Designing a minibinder for YhbY

The starting design is a 64-residue minibinder that lays two helices and nearby loops against the ribosome assembly RNA-binding protein YhbY from a Marinimicrobia bacterium. Every structure and binding outcome here is computed, not measured.

Target sequence: MNNLSSSERKYLRSQAHHLEPVVLIGKNGIKDGTIESINKVLQTRGLIKIKFREFKDEKLNLSEKIAKITHSEIVGIIGHTLILFRQNPDSEKQQIHFPAKK

Starting design: SPEEDDDLNLDAYADFTDEVLDGLIAYNRSEEPDDPEERAELNAIIRRFEKIKRRKAAARAAKQ

In silico complex, binder last:
């Protein structure tokens, strides 16, 4: 799923507001273990924050690369923080429940 | 602020296994920050997950 609706993005951003980054991506960018760690967290939670401390001008490119490799959706890039969401295939055990859609 | 990462978010990490936490700790430890502020932020991330591991283990023991 490559797209989230605007209301879904807004909801996910609100849910992510209190989350702390799980990974800091610095000068080395994507390195050994980066994708594996992100995948494990996404499989567990579905909504995560990733912090960029270096290469601010490259964060969009890195964000898109990470999202593609992990099969996740970019919820937003706020400052130096990337917010990713990945739907759990077992929808009955999601931590994230979208408000009732009409 | 580092004090807020100690906040009441233990429930938010209920699904994080020790394997996931160890992987995050190891990954973040592999970063080599160039400046003290980046190092401090990285260390705060690592300490947060180490604390979460300890608290989850204590919670399991108390539930026994």

In the loop before the binder's first helix, F16 rests against target V41, T44 and R45. That helix presents L24, Y27 and N28 to the target, while the second sets L42, I45 and F49 against target V22 and L24. Salt bridges link the binder to target E20, K27, K40 and K51. Each candidate carries one or more substitutions in the binder and is compared with the baseline, the best design so far.

1. Q: Binder F16 lies against target V41, T44 and R45. Is F16K bad news for binding? A: Yes, predicted binding suffers badly, and F16 stays. The candidate cannot be placed on the target with confidence. Lysine probably fails to replace the ring's broad nonpolar surface, and it brings a positive charge near target R45.

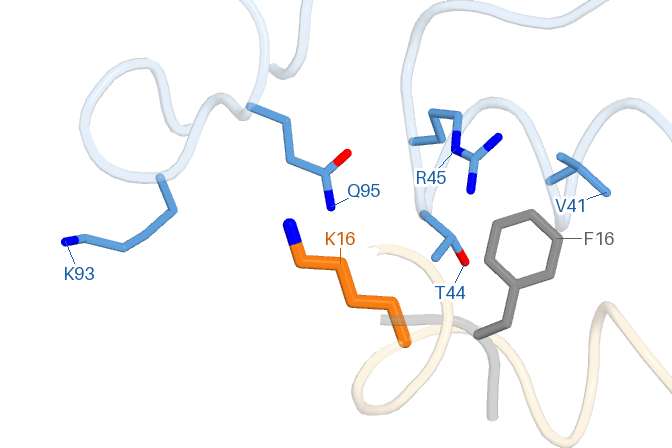
F16K laid onto the baseline's pose, with the old side chain gray, the new one orange, and target V41, T44, R45, K93 and Q95 blue. Dashes in these pictures mark polar contacts in a single prediction; the description keeps to bonds found in a majority of the models.

2. Q: Binder E31, in the loop between the helices, only grazes target L24 through K27, and K31. What is the binding outcome of E31P? A: A predicted reduction, so E31 is kept. Proline makes no lasting contact, although binder Y27 gains a hydrogen bond to the backbone of target L24. Its rigid ring may restrict the shape of the loop.

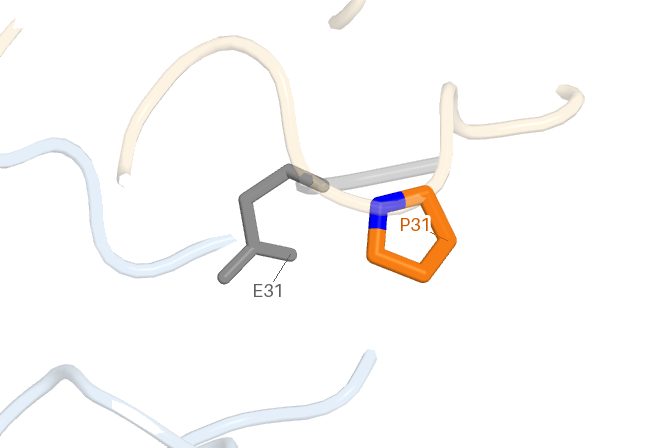
E31P, with the old binder laid onto the new pose and no target residue near enough to draw.

3. Q: At that same lightly touching glutamate, should E31K bind the target worse than the baseline? A: Yes, it is predicted to bind worse and is dropped. No reliable binding arrangement emerges. The reversed charge may be unwelcome near target K27 and K31. Since proline also loses, the glutamate's negative charge may help even without close contact.

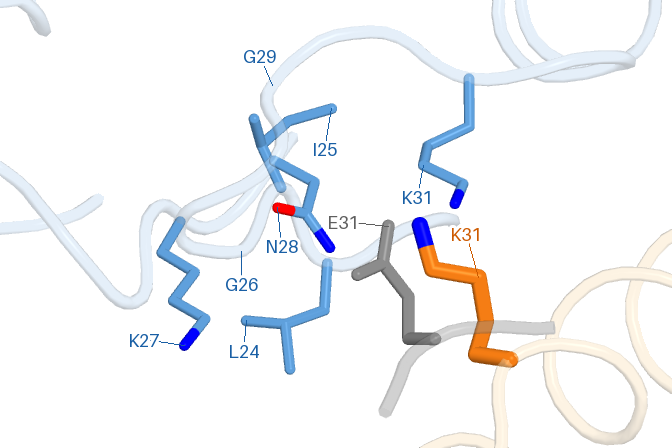
E31K beside target L24, I25, G26, K27 and K31.

4. Q: Binder S30 hydrogen-bonds to target K31, binder E38 lies against target L24 and R53, and binder E41 touches target L24 and forms a salt bridge with target K51. Does S30Q/E38R/E41Y strengthen binding? A: No, predicted binding gets weaker, and none of the three is kept. Q30 touches target K31 without the hydrogen bonds. R38 pairs with target E54 but sits near the like charge of target R53, and Y41 merely brushes target P21 and K51. Binder Y27 again bonds to the target backbone. Lost polar contacts and repulsion could both contribute, but no single substitution can be blamed.

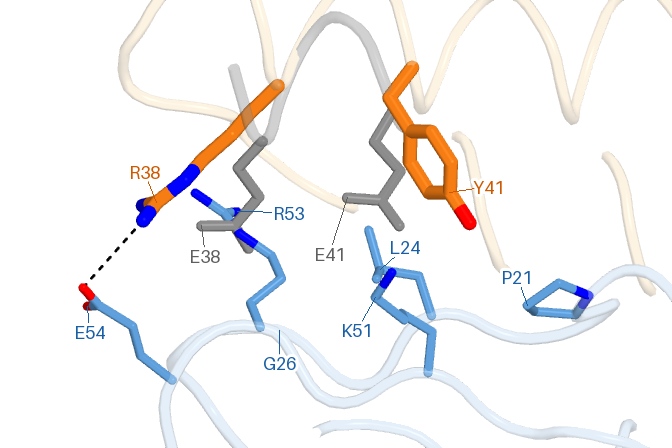
E38R and E41Y with target P21, L24, K51, R53 and E54.

5. Q: Binder I45, on the second helix, sits against target L24. How should I45V rank against the baseline? A: Below it in predicted binding, so I45 remains. Valine hardly reaches target L24. Binder Y27 gains its bond to the target backbone, but contacts with target K31 and Q95 are lost. Removing one carbon probably loosens the nonpolar packing.

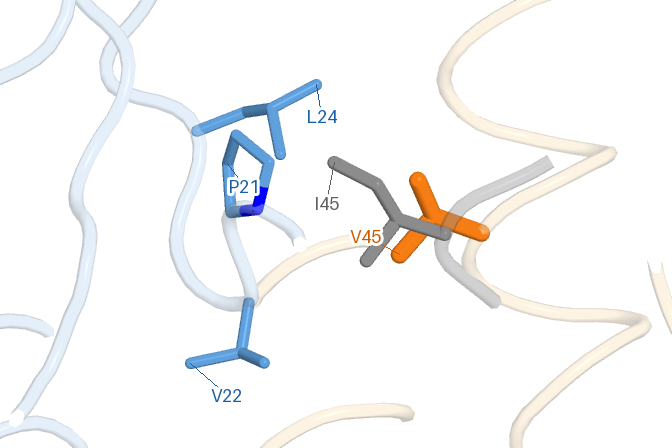
I45V facing target P21, V22 and L24.

6. Q: Binder F49 covers target V22. What is the predicted consequence of F49Y for target engagement? A: Probably much weaker engagement, and the baseline stands. The model finds no convincing way to seat this candidate. Tyrosine adds only a hydroxyl, which may be costly to bury or too bulky at this nonpolar spot.

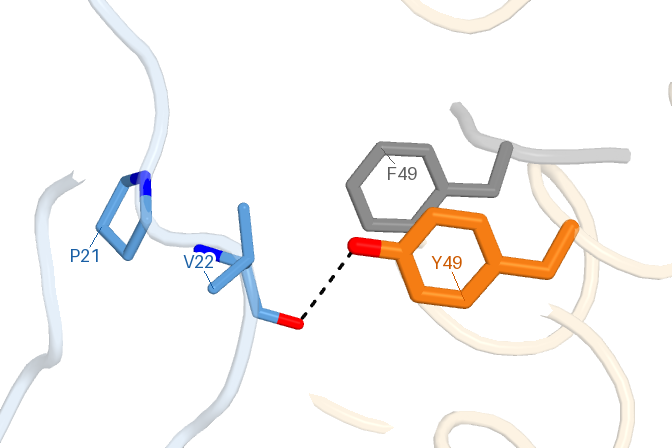
F49Y next to target P21 and V22.

7. Q: Binder L24, on the first helix, nestles against target V22 and V41. Is L24E bad news for binding? A: Yes, computed binding falls sharply, so the leucine stays. The candidate's position on the target becomes uncertain. A carboxylate between two valines would likely have to shed its water with no polar partner to compensate.

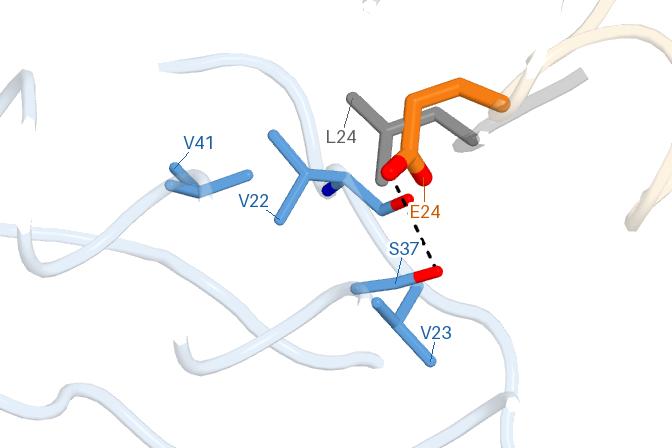
Binder L24E among target V22, V23, S37 and V41.

8. Q: Binder D35, in the loop between the helices, has no regular partner on the target. What is the binding outcome of D35W? A: A reduction in predicted binding, and D35 is retained. Tryptophan does reach target F55, so the contacts do not explain the loss. An added contact is no guarantee of a better design.

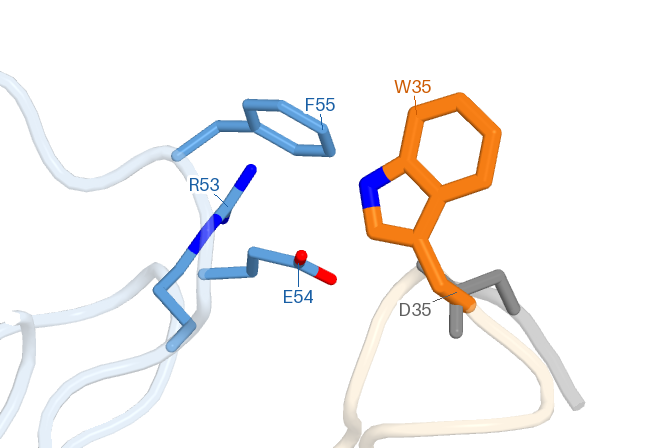
D35W near target R53, E54 and F55.

9. Q: Binder D34, in the same loop, forms a salt bridge with target K27. Should D34S bind worse than the baseline? A: No, it is expected to bind better, and it becomes the baseline. Serine gives up the salt bridge, instead touching and hydrogen-bonding to target R53, while binder I45 gains contact with target P21. The small neutral side chain may let the loop settle more favorably.

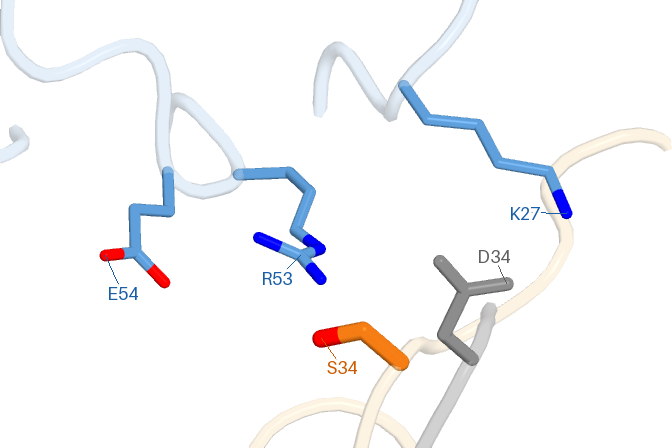
D34S with target K27, R53 and E54.

10. Q: Binder S30 ends the first helix and hydrogen-bonds to target K31 through both backbone and side chain. Does S30P strengthen binding? A: No, modelled binding weakens, and S30 stays. Proline loses touch with the target. Binder D35 gains a salt bridge with target R53, but binder E31 loses a hydrogen bond to the backbone of target G26, and binder I45 leaves target P21. Proline lacks the hydroxyl and probably distorts the helix end too.

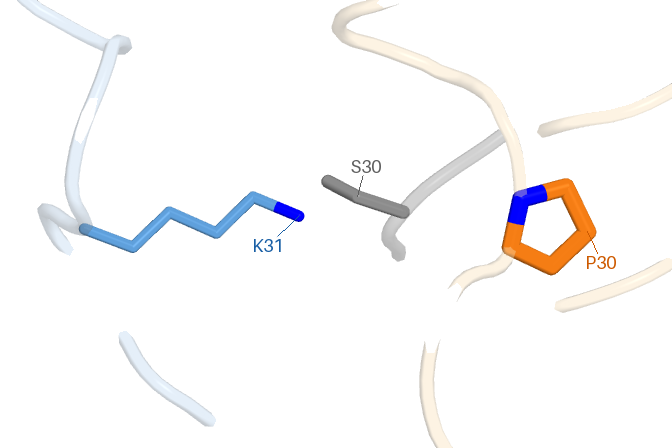
S30P beside target K31.

11. Q: Binder G23, within the first helix, scarcely meets target S37. How should G23T rank against the baseline? A: Above it in predicted binding, so G23T is carried forward with D34S. Threonine fits against target S37 and K40 and hydrogen-bonds to the latter. Binder F16 picks up target V22, while binder I45 lets go of target P21. The new side chain probably fills space that glycine leaves empty, with a hydroxyl suited to this polar face of the target helix.

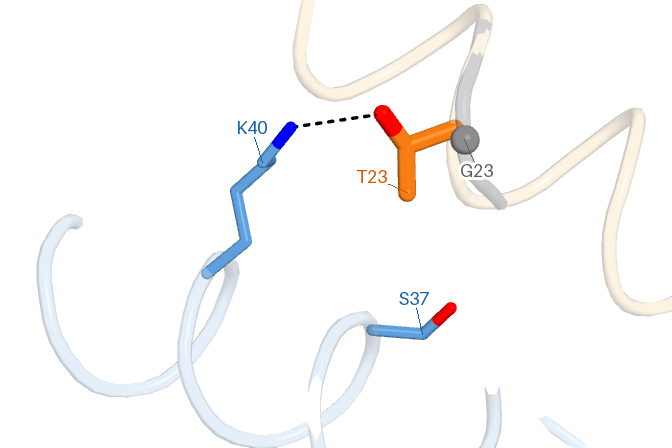
G23T facing target S37 and K40.

12. Q: Binder A12 hydrogen-bonds through its backbone to target R45, binder E19 pairs with target K40, and binder F49 covers target V22. What is the predicted consequence of A12E/E19D/F49L? A: Probably stronger engagement, and all three join the baseline. E12 keeps the backbone bond and adds contact with target H18, D19 preserves the salt bridge, and L49 still covers target V22. Binder T23 reaches target E36, binder Y27 bonds to the backbone of target L24, and binder I45 gains target V22 as binder F16 loses it. The credit cannot be divided, though position 49 evidently can do without an aromatic ring.

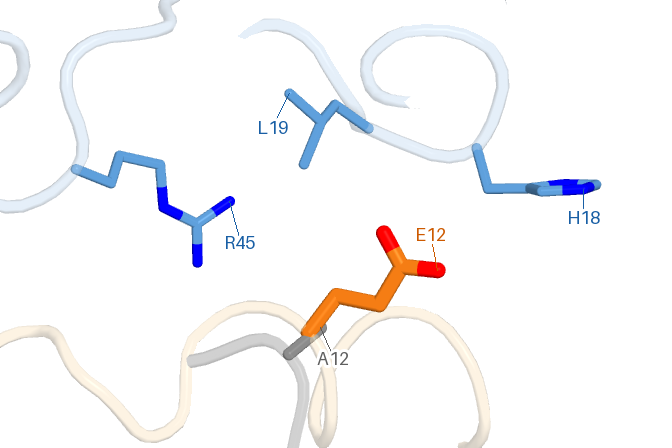
A12E with target H18, L19 and R45.

13. Q: Binder I45 now rests on target V22 and L24. Is I45M bad news for binding? A: Yes, predicted binding suffers, and isoleucine stays. Methionine spreads over target P21, V23 and L24 but leaves V22, and the binder loop rearranges its contacts with target K27 and K31. With both the smaller valine and the longer methionine losing, the site seems to prefer isoleucine's particular size and shape.

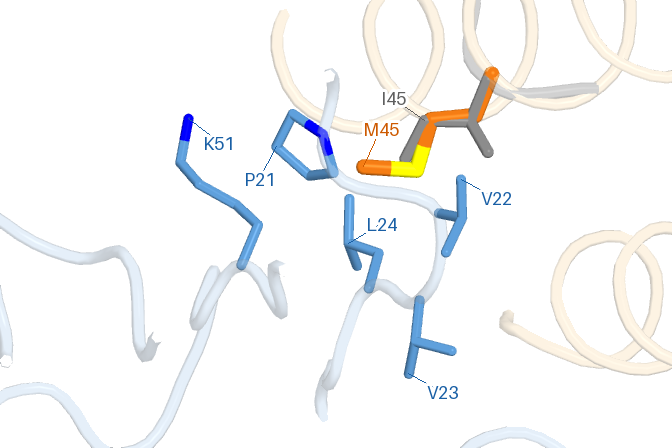
I45M among target P21, V22, V23, L24 and K51.

14. Q: Binder F16 still lies against target V41, T44 and R45. What is the binding outcome of F16R? A: A computed reduction, leaving the baseline unchanged. Arginine loses the ring's packing and puts its charge close to target R45. At target K31, binder E31 gains a salt bridge, but both it and binder Y27 lose packing. As with lysine, repulsion and lost nonpolar surface are the likely costs.

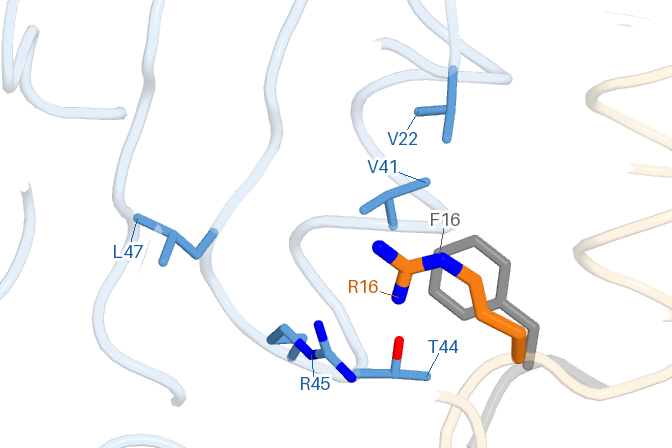
F16R with target V22, V41, T44, R45 and L47.

15. Q: Binder D15, in the loop before the first helix, touches target T44 and now forms a salt bridge with target R45. Should D15G bind worse than the baseline? A: No, it is predicted to bind better and becomes the new baseline. Glycine only skims target T44 and Q95. Binder V20 gains contact with target K40, while binder F16 loses target T44. These contacts do not readily explain the gain, though glycine's flexibility may help the neighboring helix settle.

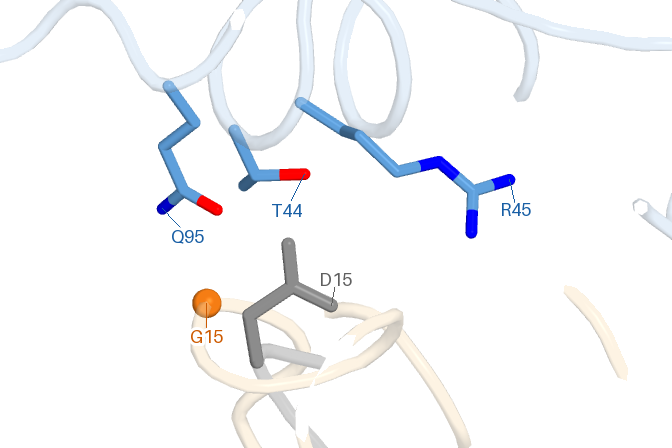
D15G near target T44, R45 and Q95.

16. Q: Binder N28, on the first helix, hydrogen-bonds to the backbone of target V22 and L24. Does N28G strengthen binding? A: No, predicted binding gets weaker, so N28 is kept. Glycine holds no contact, binder Y27 slips from target K31 and S37, and binder E31 also loses packing against target K31. The asparagine's amide probably fastens the helix to the edge of the target strand.

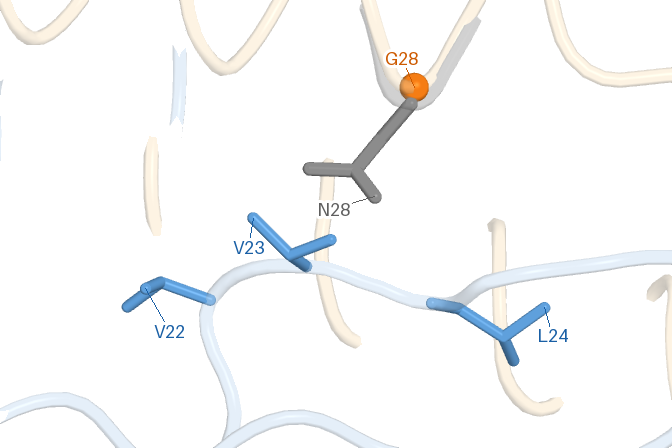
Binder N28G opposite target V22, V23 and L24.

17. Q: Binder K51, on the second helix, makes no sustained contact with the target. How should K51R rank against the baseline? A: About level in predicted binding, and it is not adopted. Arginine finds no partner either, as might be expected when one positive residue replaces another outside the interface.

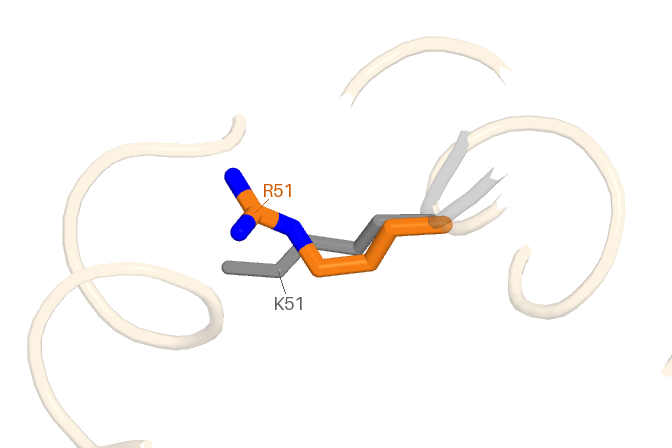
Binder K51R, with no target residue close enough to show.

18. Q: Binder N28 has its amide bonded to the backbone of target V22 and L24. What is the predicted consequence of N28L? A: Probably weaker engagement, and asparagine stays. Leucine only grazes target V22. New contacts appear, including a salt bridge from binder E12 to target R45, but binder T23 and Y27 lose their hydrogen bonds to target K40 and T34, respectively. Taken with the glycine result, this suggests that bulk cannot replace the amide's hydrogen bonding.

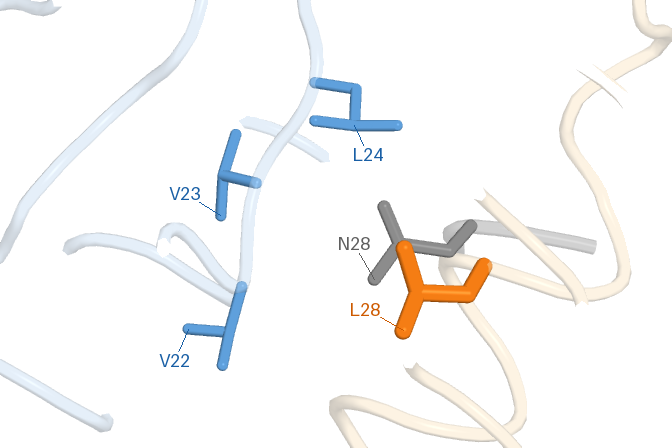
Binder N28L opposite target V22, V23 and L24.

19. Q: Binder R39, on the second helix, has no persistent target contact. Is R39Q bad news for binding? A: No, the prediction is roughly neutral, and the baseline keeps R39. Glutamine also stays clear of the target, so this charge seems to matter little.

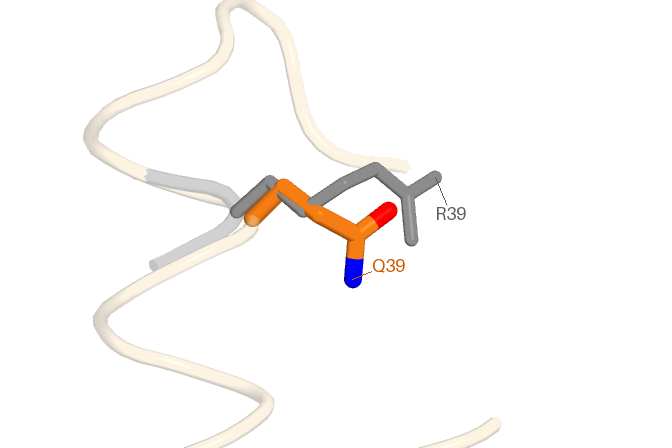
R39Q, with no target residue within drawing range.

The best design overall is candidate 15, which carries A12E/D15G/E19D/G23T/D34S/F49L. It is predicted to bind far better than the starting design, and its interface is modelled with confidence.

Final design: SPEEDDDLNLDEYAGFTDDVLDTLIAYNRSEEPSDPEERAELNAIIRRLEKIKRRKAAARAAKQ

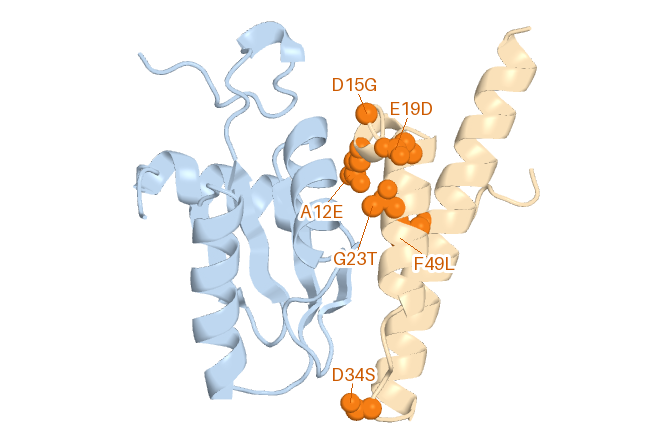
The whole final complex, with the target pale blue, the binder pale orange and the side chains that differ from the start as orange spheres.

The predictions favor a binder that covers target V22, L24 and V41 with well-fitted nonpolar side chains. Binder F16, L24 and I45 each outrank every replacement tried, and position 49 accepts phenylalanine or, alongside two other substitutions, leucine. Binder Y27 and L42 also sit in the interface, though neither is varied.

Around this patch, the predictions favor well-placed polar groups on the binder: an asparagine at 28 for the target backbone, a threonine at 23 for target S37 and K40, and a serine at 30 and glutamate at 31 near target K31. Either acidic residue at 19 pairs with target K40. In the binder's loops, glycine at 15 and serine at 34 are preferred even though each removes a salt bridge, while the substitutions at 39 and 51 make little difference.

The predictions disfavor a positive charge at binder 16 or 31, an acid at 24, tyrosine at 49, proline at 30 or 31, tryptophan at 35, a shorter or longer side chain at 45, and loss of the amide at 28.